Antibody Fv edits against a polyketide cyclase

Target, a polyketide cyclase from Pseudomonadota: MSKAYYSAVLNSPVDHVWNLIRDFNDYPKYIDGVSESRIEDDKRGDETGAVRRFCYGGTWIRQRLTTHSDDRHSFSYAGMDKFPYPMEAERVPAAIDYSGTLNLAPVTEGNLTFVEWFVEFDCPSEDVAPWHDLLMQLIPQWVGSLGRAAEAR

Starting Fv, numbered sequentially along each chain: VH: EVQLVESGGALVQPGRSLRLSCAASGFKVSDYNMHWVRQAPGKGLEWVSGIAAILGKTGYADSVKGRFTISRDNAKNSLYLQVNSLRAEDTALYYCVKEIASEYDSDNYSKAFEYWGQGTLVTVSS VL: DIVMTQFPLSLPVTPGEPASISCRSSQSVLYYDGINLLDWYLQKPGQSPQLLIYLASKRHSGVPDRFSGSGSGTDFTLKISRVEAEDVGVYYCMQSIRRHTFGQGTRLEIK

Structure prediction before any mutation:
Amino acid sequence: MSKAYYSAVLNSPVDHVWNLIRDFNDYPKYIDGVSESRIEDDKRGDETGAVRRFCYGGTWIRQRLTTHSDDRHSFSYAGMDKFPYPMEAERVPAAIDYSGTLNLAPVTEGNLTFVEWFVEFDCPSEDVAPWHDLLMQLIPQWVGSLGRAAEAR
Amino acid sequence: EVQLVESGGALVQPGRSLRLSCAASGFKVSDYNMHWVRQAPGKGLEWVSGIAAILGKTGYADSVKGRFTISRDNAKNSLYLQVNSLRAEDTALYYCVKEIASEYDSDNYSKAFEYWGQGTLVTVSS
Amino acid sequence: DIVMTQFPLSLPVTPGEPASISCRSSQSVLYYDGINLLDWYLQKPGQSPQLLIYLASKRHSGVPDRFSGSGSGTDFTLKISRVEAEDVGVYYCMQSIRRHTFGQGTRLEIK
């Protein structure tokens, strides 16, 4: 089990950021590059077991909501399918099994939001470095996109 | 309807530079992997360069690395190839290419070249 | 660098007869979970290439079912069950496991 972890402070109150992300189907509202999303079953976007289907970077992806807590401002998800490496490479790394977690906490000084977003993944040991390097470029962009979306609203 | 229209090909002397353009419609260039593929007169196909939708990471064939630069302009929905230090062996019809969309499981992961433009001709001659 | 070798390089066919084109890679084009990153393209006279088959065996939208692909790893075959006049052109295989490399092409022509 390998982990790519990123955290930042967003210039918005925690409840504002949470309202932006708490619906699992709202991914296009705050992540640049997600072009559309829909819940595949009859579940709500705050209901554990909900499955979102969305397009990111020309790849359709399915993820299941595994934990959701309004009280903790937290949710986690798991990929329904392995995620293939999306980049050109001399040797393309193996597809990964993965899960992600977003946690928010208030920064009471200044009424801001601490956000952490991490992805846990499994792959052969020779593929860990290229996947970790990729995720450490993606997650900061996702957090940056979220921060911009929160400030715009 | 997907359309890819290349332009900017010309007859030039060795050592010169050109900027090839590809105007896309029917999709956002930023959402897909995009490529340039070339075909020398009477010859086969050669991949030249690609740019990934995710992070905009670029790749190049060894024959052009260091001389060519792929880029995109999302506001103009266009793909570009800056071709520098041109050589006679760079003479070719240059195609703009859109990679196929992959499905949401690894059994349908593909990097196939789904749509091709008509090409723009670069001729390098003294 | 993966070399893609096609045979035959020239394929004269009588209309209505089957045709078969082979493609061999110098290294396996298998990706994780048994996915073959191998595609087939047709370039008709005076036209741009068009995608026929991807993932070794999947027909692209609008491709007639007389076209089929098979193979795995290093050896692949494109078959046309009944050649029509509109099938004339140059057929290319392409691998995508390490960048992209095309075969040298197979010229299909009516005899």
């Amino acid at each position: 089990m390998s982990k790519a972890y990123y955290s930042a402070v967003l210039n918005s109150p925690v409840d504002h950021v949470w309202n932006l992300i708490r619906d699992f189907n709202d991914y296009p509202k705050y992540i640049d590059g997600v072009s559309e999303s829909r819940i595949e079953d009859d579940k709500r976007g705050d209901e554990t077991g909900a499955v979102r289907r969305f397009c990111y970077g020309g790849t359709w992806i399915r993820q299941r909501l595994t934990t959701h807590s309004d009280d903790r401002h937290s949710f986690s998800y798991a990929g329904m399918d392995k995620f293939p490496y999306p980049m050109e490479a001399e040797r393309v790394p193996a597809a990964i099994d993965y899960s992600g977690t977003l946690n928010l906490a208030p920064v009471t000084e200044g009424n801001l939001t601490f956000v952490e977003w991490f992805v846990e993944f499994d792959c052969p040991s020779e593929d860990v470095a290229p996947w970790h390097d990729l995720l450490m470029q993606l997650i900061p962009q996702w957090v940056g996109s979220l921060g911009r979306a929160a400030e715009a609203r | 309807e997907v359309q890819l229209v290349e332009s900017g090909g010309a007859l030039v002397q060795p050592g010169r530079s050109l900027r090839l353009s590809c105007a896309a419609s029917g999709f956002k260039v930023s959402d897909y992997n995009m490529h340039w593929v070339r075909q020398a007169p009477g010859k086969g196909l050669e991949w030249v360069s690609g740019i990934a939708a995710i992070l905009g990471k670029t790749g190049y064939a060894d024959s052009v690395k260091g001389r060519f630069t792929i880029s995109r302009d999302n506001a103009k929905n266009s793909l570009y190839l800056q071709v520098n230090s041109l050589r006679a062996e760079d003479t070719a019809l240059y195609y703009c290419v859109k990679e196929i969309a992959s499905e949401y499981d690894s059994d349908n992961y593909s990097k196939a070249f789904e749509y091709w433009g008509q090409g723009t001709l670069v001729t390098v001659s003294s | 660098d993966i070399v893609m070798t096609q045979f035959p390089l020239s394929l004269p066919v009588t209309p209505g007869e089957p045709a078969s084109i082979s493609c061999r890679s110098s290294q396996s084009v298998l990706y994780y979970d048994g996915i073959n990153l191998l595609d087939w393209y047709l370039q008709k006279p005076g036209q741009s290439p068009q995608l026929l088959i991807y993932l070794a065996s999947k027909r692209h939208s609008g491709v007639p079912d007389r076209f089929s692909g098979s193979g795995s790893g290093t050896d692949f075959t494109l078959k046309i069950s009944r050649v029509e006049a509109e099938d004339v052109g140059v057929y290319y295989c392409m691998q995508s496991i390490r960048r992209h490399t095309f075969g040298q092409g197979t010229r299909l022509e009516i005899k």

All structures and binding changes described here were predicted by computation, not observed.

1. After heavy-chain K57->L/K111->N, the binder showed a large loss in predicted affinity relative to the starting design, which remained the baseline. In CDR-H2, leucine still lay against target M87 but could not make the lysine's hydrogen bond to Q137. In CDR-H3, position 111 lost its salt bridge to target E88. Either loss could have contributed.

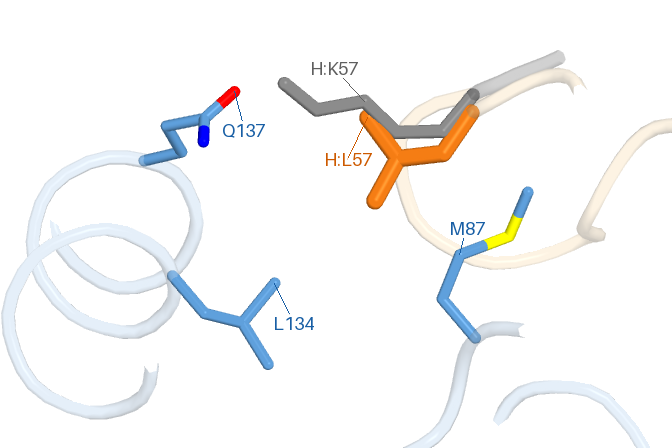
Heavy-chain K57->L near target M87, L134 and Q137, with the old side chain gray, the new one orange and target residues blue. Here and below, any dashes link polar atoms that lie close in one sampled model; the description keeps to bonds found in a majority of the models.

2. Heavy-chain K111->N with light-chain D33->E destabilized the modelled complex and was not kept. The longer glutamate in CDR-L1 rested against target K82, which aspartate had only grazed. However, the salt bridge to target E88 was again lost, and the short asparagine found no stable partner.

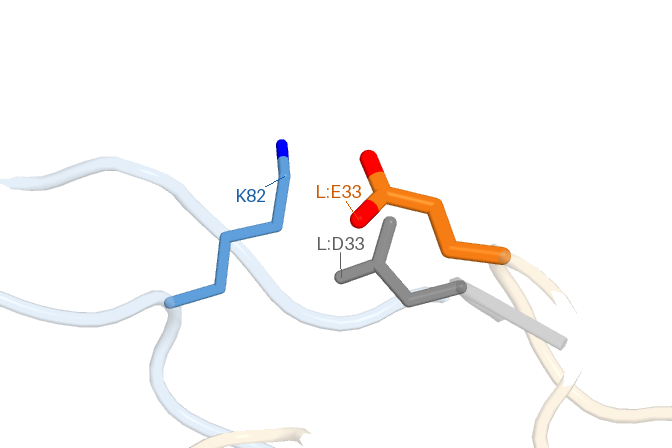
Light-chain D33->E beside target K82.

3. With heavy-chain A101->S/E103->I, predicted binding was much looser, and the baseline stood. These CDR-H3 residues had made only marginal contact, A101 with target G58 and E103 with target R53, T59 and W60. The candidate could not be placed reliably on the target, so contacts did not explain the loss.

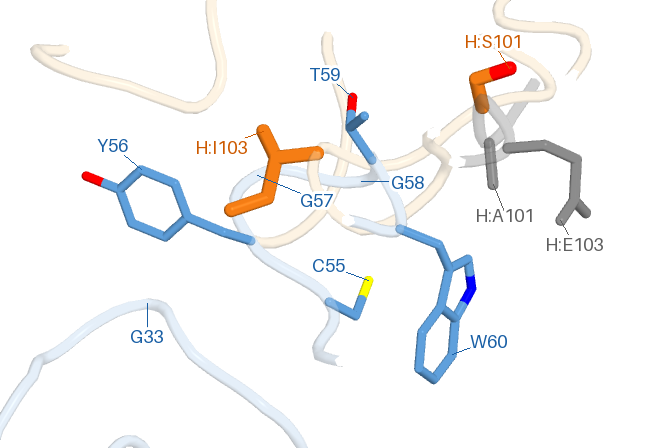
Heavy-chain A101->S/E103->I, laid onto the earlier pose, near target G33 and C55 to W60.

4. Introducing heavy-chain S102->R/K111->Q raised predicted affinity, and both edits entered the baseline. Arginine kept the serine's backbone hydrogen bonds to target G58 and W60, added hydrogen bonds to T59 and the G57 backbone, and lay against T59 and P84. Glutamine only brushed target M87, E88 and V92, so the E88 salt bridge was evidently dispensable in this combination. The arginine's reach plausibly helped, as might a new salt bridge between light-chain R99 and target E90.

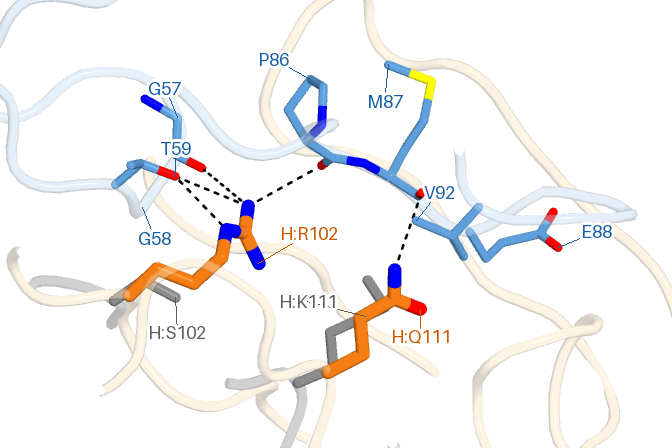
Heavy-chain S102->R/K111->Q with target G57 to T59, P86 to E88 and V92.

5. The pair heavy-chain D31->S/D105->R worsened predicted binding sharply and was dropped. In CDR-H1, serine preserved the backbone hydrogen bond to target G58. Position 105, previously without a stable contact, now brought a positive charge close to target R62. Repulsion was a likely cause, although the edits were not separated.

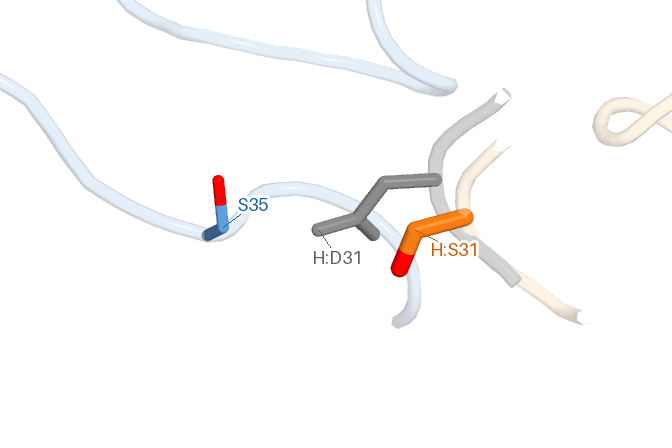
Heavy-chain D31->S beside target S35.

6. After heavy-chain R102->Y with light-chain I97->L, computed affinity fell far below the baseline, which was retained. Tyrosine barely reached target G58 and W60, and all of the arginine's hydrogen bonds disappeared. A rigid ring may have fitted poorly where the two backbones met. In CDR-L3, leucine touched target V92 but lacked the isoleucine's backbone hydrogen bond to it.

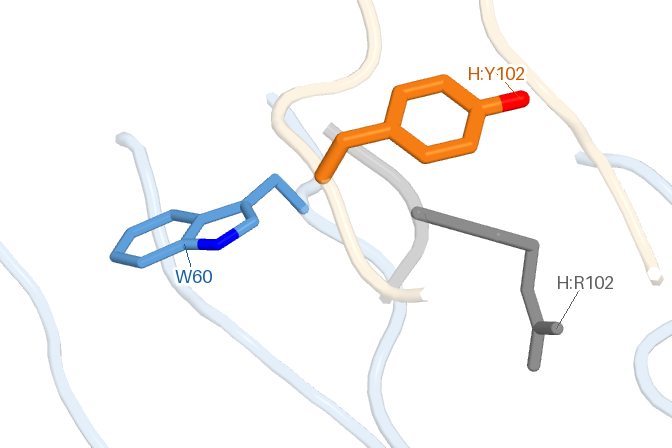
Heavy-chain R102->Y near target W60, with the old binder laid onto the new pose.

7. Light-chain Y32->A/D33->N made the predicted complex less stable and was set aside. Tyrosine had covered target A94 and P124, whereas alanine reached only A94. Neutral asparagine gave up the salt bridge that aspartate formed with target K82 in this baseline. CDR-L1 thus lost both surface and charge pairing, and either may have mattered.

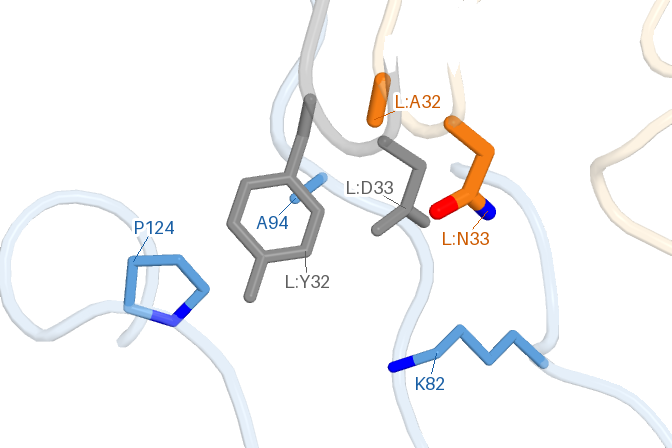
Light-chain Y32->A/D33->N with target K82, A94 and P124.

8. With heavy-chain Y104->I/D105->E, predicted binding was tighter, and this candidate became the baseline. Tyrosine had lain along target R53, W60, I61 and R62, hydrogen bonding to R53. Isoleucine instead nestled among target T59, I61, D81, F83 and P84 and made a backbone hydrogen bond to W60. Glutamate at 105 contacted target R62 and formed a salt bridge with R53, as heavy-chain E103 now did too. The edits appeared complementary, with a compact side chain occupying a partly hydrophobic patch and a longer acid reaching the arginines, despite the nearby negative charge of target D81.

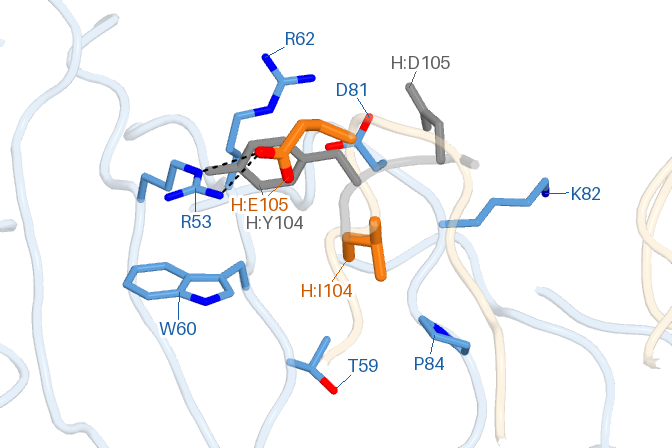
Heavy-chain Y104->I/D105->E with target R53, T59, W60, R62, D81, K82 and P84.

9. Introducing heavy-chain K57->F/I104->R greatly lowered predicted affinity, and neither edit was kept. Phenylalanine lay against target M87, L134 and Q137 but could not hydrogen bond to Q137. Arginine held none of the isoleucine's contacts, probably because a long, charged side chain was ill suited to the patch around target F83 and P84.

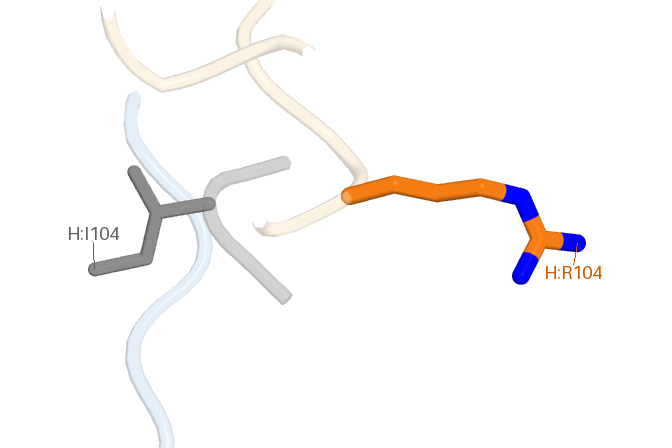
Heavy-chain I104->R, with the old binder laid onto the new pose and no target residue close enough to draw.

10. The pair heavy-chain A52->K/R102->K improved predicted binding and was carried forward. Lysine at 52 contacted target M87, as alanine had, and heavy-chain L55 now reached M87 too. Lysine at 102 retained the backbone hydrogen bonds to target G58 and W60 and still lay against T59, but lost the T59 hydrogen bond and a contact with P86. These changes did not clearly explain the gain, though they suggested that arginine itself was not required.

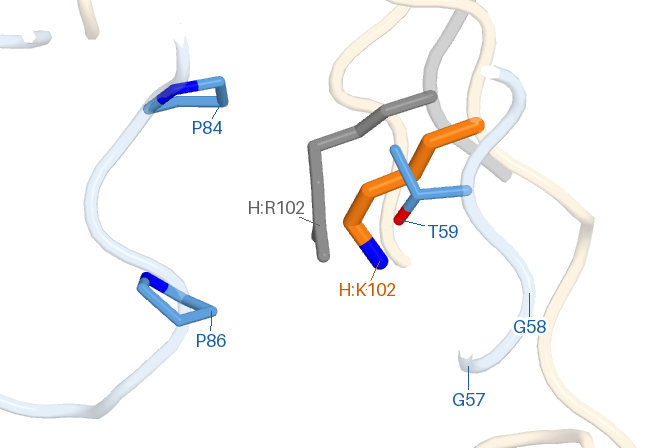
Heavy-chain R102->K with target G57 to T59, P84 and P86.

11. After heavy-chain E103->F/I104->Y, the binder showed a steep loss in predicted affinity, and the baseline was unchanged. Phenylalanine stayed against target W60 but forfeited the salt bridge to R53. Tyrosine, although the original residue at 104, found no lasting contact. The pose shifted, and heavy-chain E105 also lost target R53, suggesting that the two rings had unseated this part of CDR-H3.

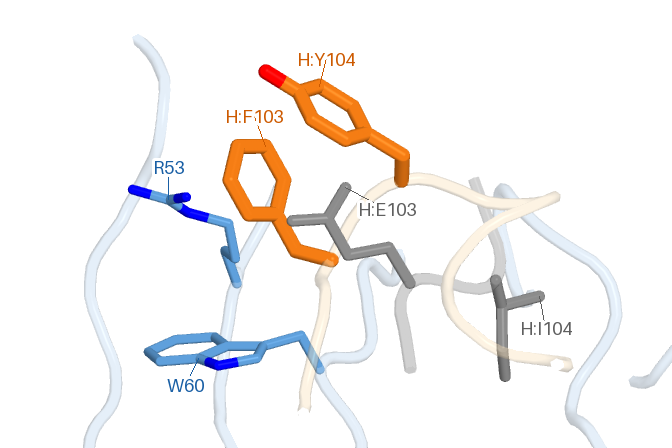
Heavy-chain E103->F/I104->Y near target R53 and W60, with the old binder laid onto the new pose.

12. Heavy-chain Y32->Q/E105->Q strongly destabilized the modelled complex and was discarded. Glutamine at 32 scarcely met target G58, which the tyrosine ring had covered. Glutamine at 105 still touched target R62 but lost the salt bridges to R53 and R62. Because it closely resembled glutamate in size, the missing charge was a plausible cause, even though a possible repulsion from target E40 was also removed.

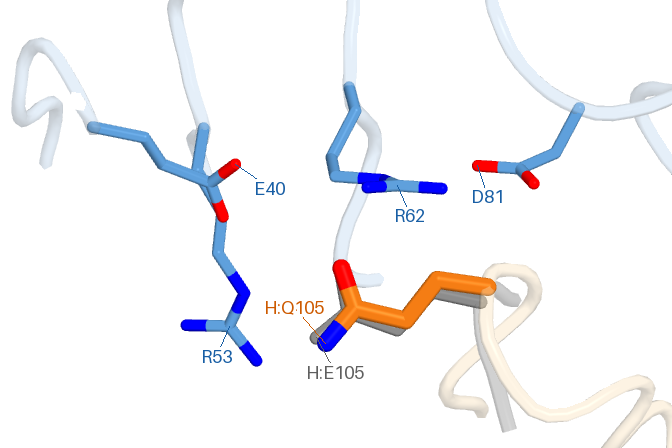
Heavy-chain E105->Q with target E40, R53, R62 and D81.

13. With heavy-chain I104->F and light-chain R99->F, predicted binding was far looser, so the baseline stayed. Phenylalanine at 104 made no consistent contact, suggesting that hydrophobicity alone could not replace the isoleucine's shape. Light-chain F99 lay against target E88 and A89 but lacked the earlier backbone hydrogen bond to E88. Heavy-chain K57 also lost its hydrogen bond to target Q137.

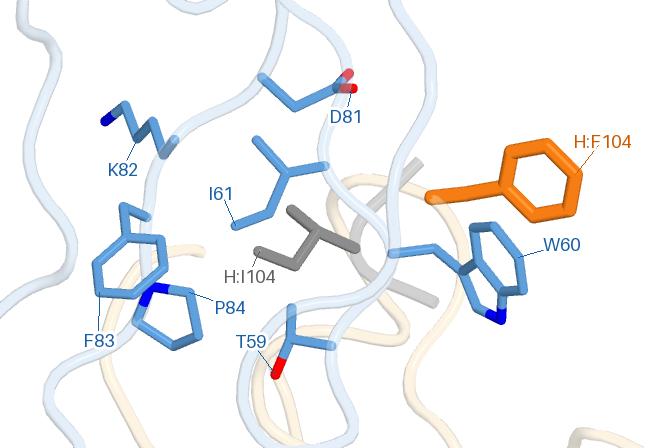
Heavy-chain I104->F with target T59 to I61 and D81 to P84.

14. Introducing heavy-chain K57->T/I104->F lowered predicted affinity substantially, and the candidate was not adopted. Threonine kept the contact with target M87 but not the hydrogen bond to Q137. This time phenylalanine lay along target R53, W60, I61, R62 and D81, much as the original tyrosine had, without the W60 backbone hydrogen bond or the F83 and P84 contacts. Heavy-chain E105 no longer lay against target R53, perhaps because the ring competed for that space.

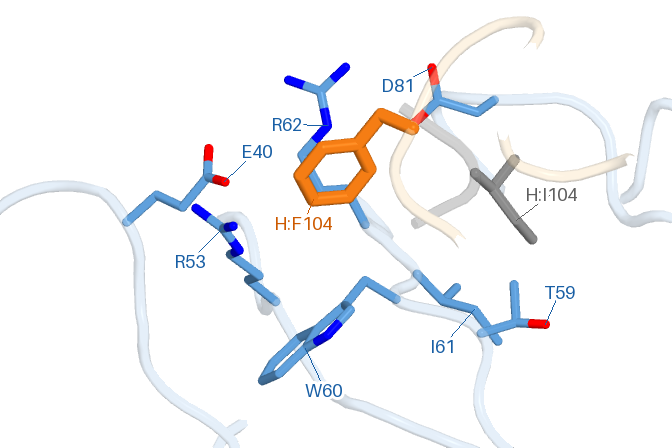
Heavy-chain I104->F with target E40, R53, T59 to R62 and D81.

15. Heavy-chain I104->G with light-chain Y32->R worsened predicted binding greatly and was not retained. Glycine removed the side chain that had rested on target T59, D81, F83 and P84. Arginine replaced a tyrosine that had covered target P84, V92, A94 and A95 and hydrogen bonded to the backbone of P93 and A95. No dependable pose emerged, so the loss of two anchors was only a possible explanation.

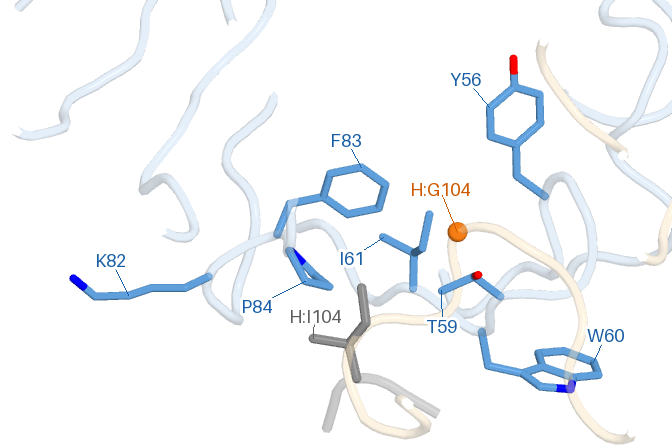
Heavy-chain I104->G, laid onto the earlier pose, near target Y56, T59 to I61 and K82 to P84.

The best design was candidate 10, which carried heavy-chain A52->K/S102->K/Y104->I/D105->E/K111->Q. Its interface was modelled with confidence, and it was predicted to bind far better than the starting design.

Final sequence: VH: EVQLVESGGALVQPGRSLRLSCAASGFKVSDYNMHWVRQAPGKGLEWVSGIKAILGKTGYADSVKGRFTISRDNAKNSLYLQVNSLRAEDTALYYCVKEIAKEIESDNYSQAFEYWGQGTLVTVSS VL: DIVMTQFPLSLPVTPGEPASISCRSSQSVLYYDGINLLDWYLQKPGQSPQLLIYLASKRHSGVPDRFSGSGSGTDFTLKISRVEAEDVGVYYCMQSIRRHTFGQGTRLEIK

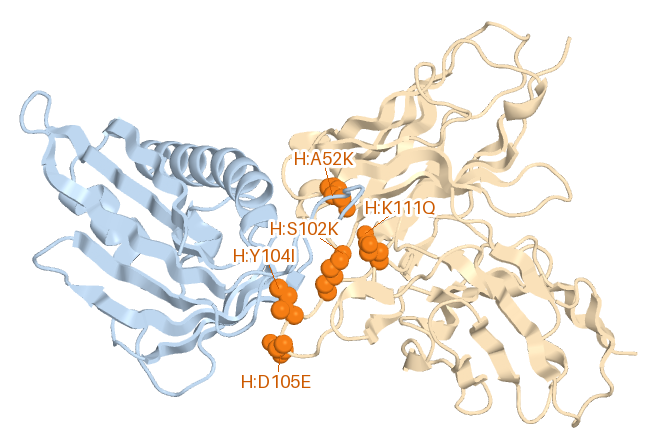
The final complex, with the target pale blue, the binder pale orange and side chains differing from the start as orange spheres.

Because all edits came in pairs, preferences at single positions remained inferences. The predictions favored a CDR-H3 that paired its backbone with target G58 and W60, with a long, flexible lysine or arginine at heavy-chain 102 lying over target T59. They favored compact, branched isoleucine at heavy-chain 104 against target F83 and P84, flanked by glutamates at 103 and 105 that engaged target R53 and, from 105, R62. Around this core, they favored CDR-H2 contact with target M87, including heavy-chain K52 and L55, and a heavy-chain K57 able to hydrogen bond to target Q137. Tyrosine was favored at heavy-chain 32 over target G58 and at light-chain 32 over target V92 to A95, while light-chain R98 and R99 held target E90 and E88.

The predictions disfavored candidates with a ring at heavy-chain 102, a hydrophobic residue at 103, an aromatic residue, arginine or glycine in place of I104, or a neutral or positive residue at 105. Candidates replacing heavy-chain K57 or either Y32 also fared worse, whereas the salt bridge from heavy-chain 111 to target E88 could be spared.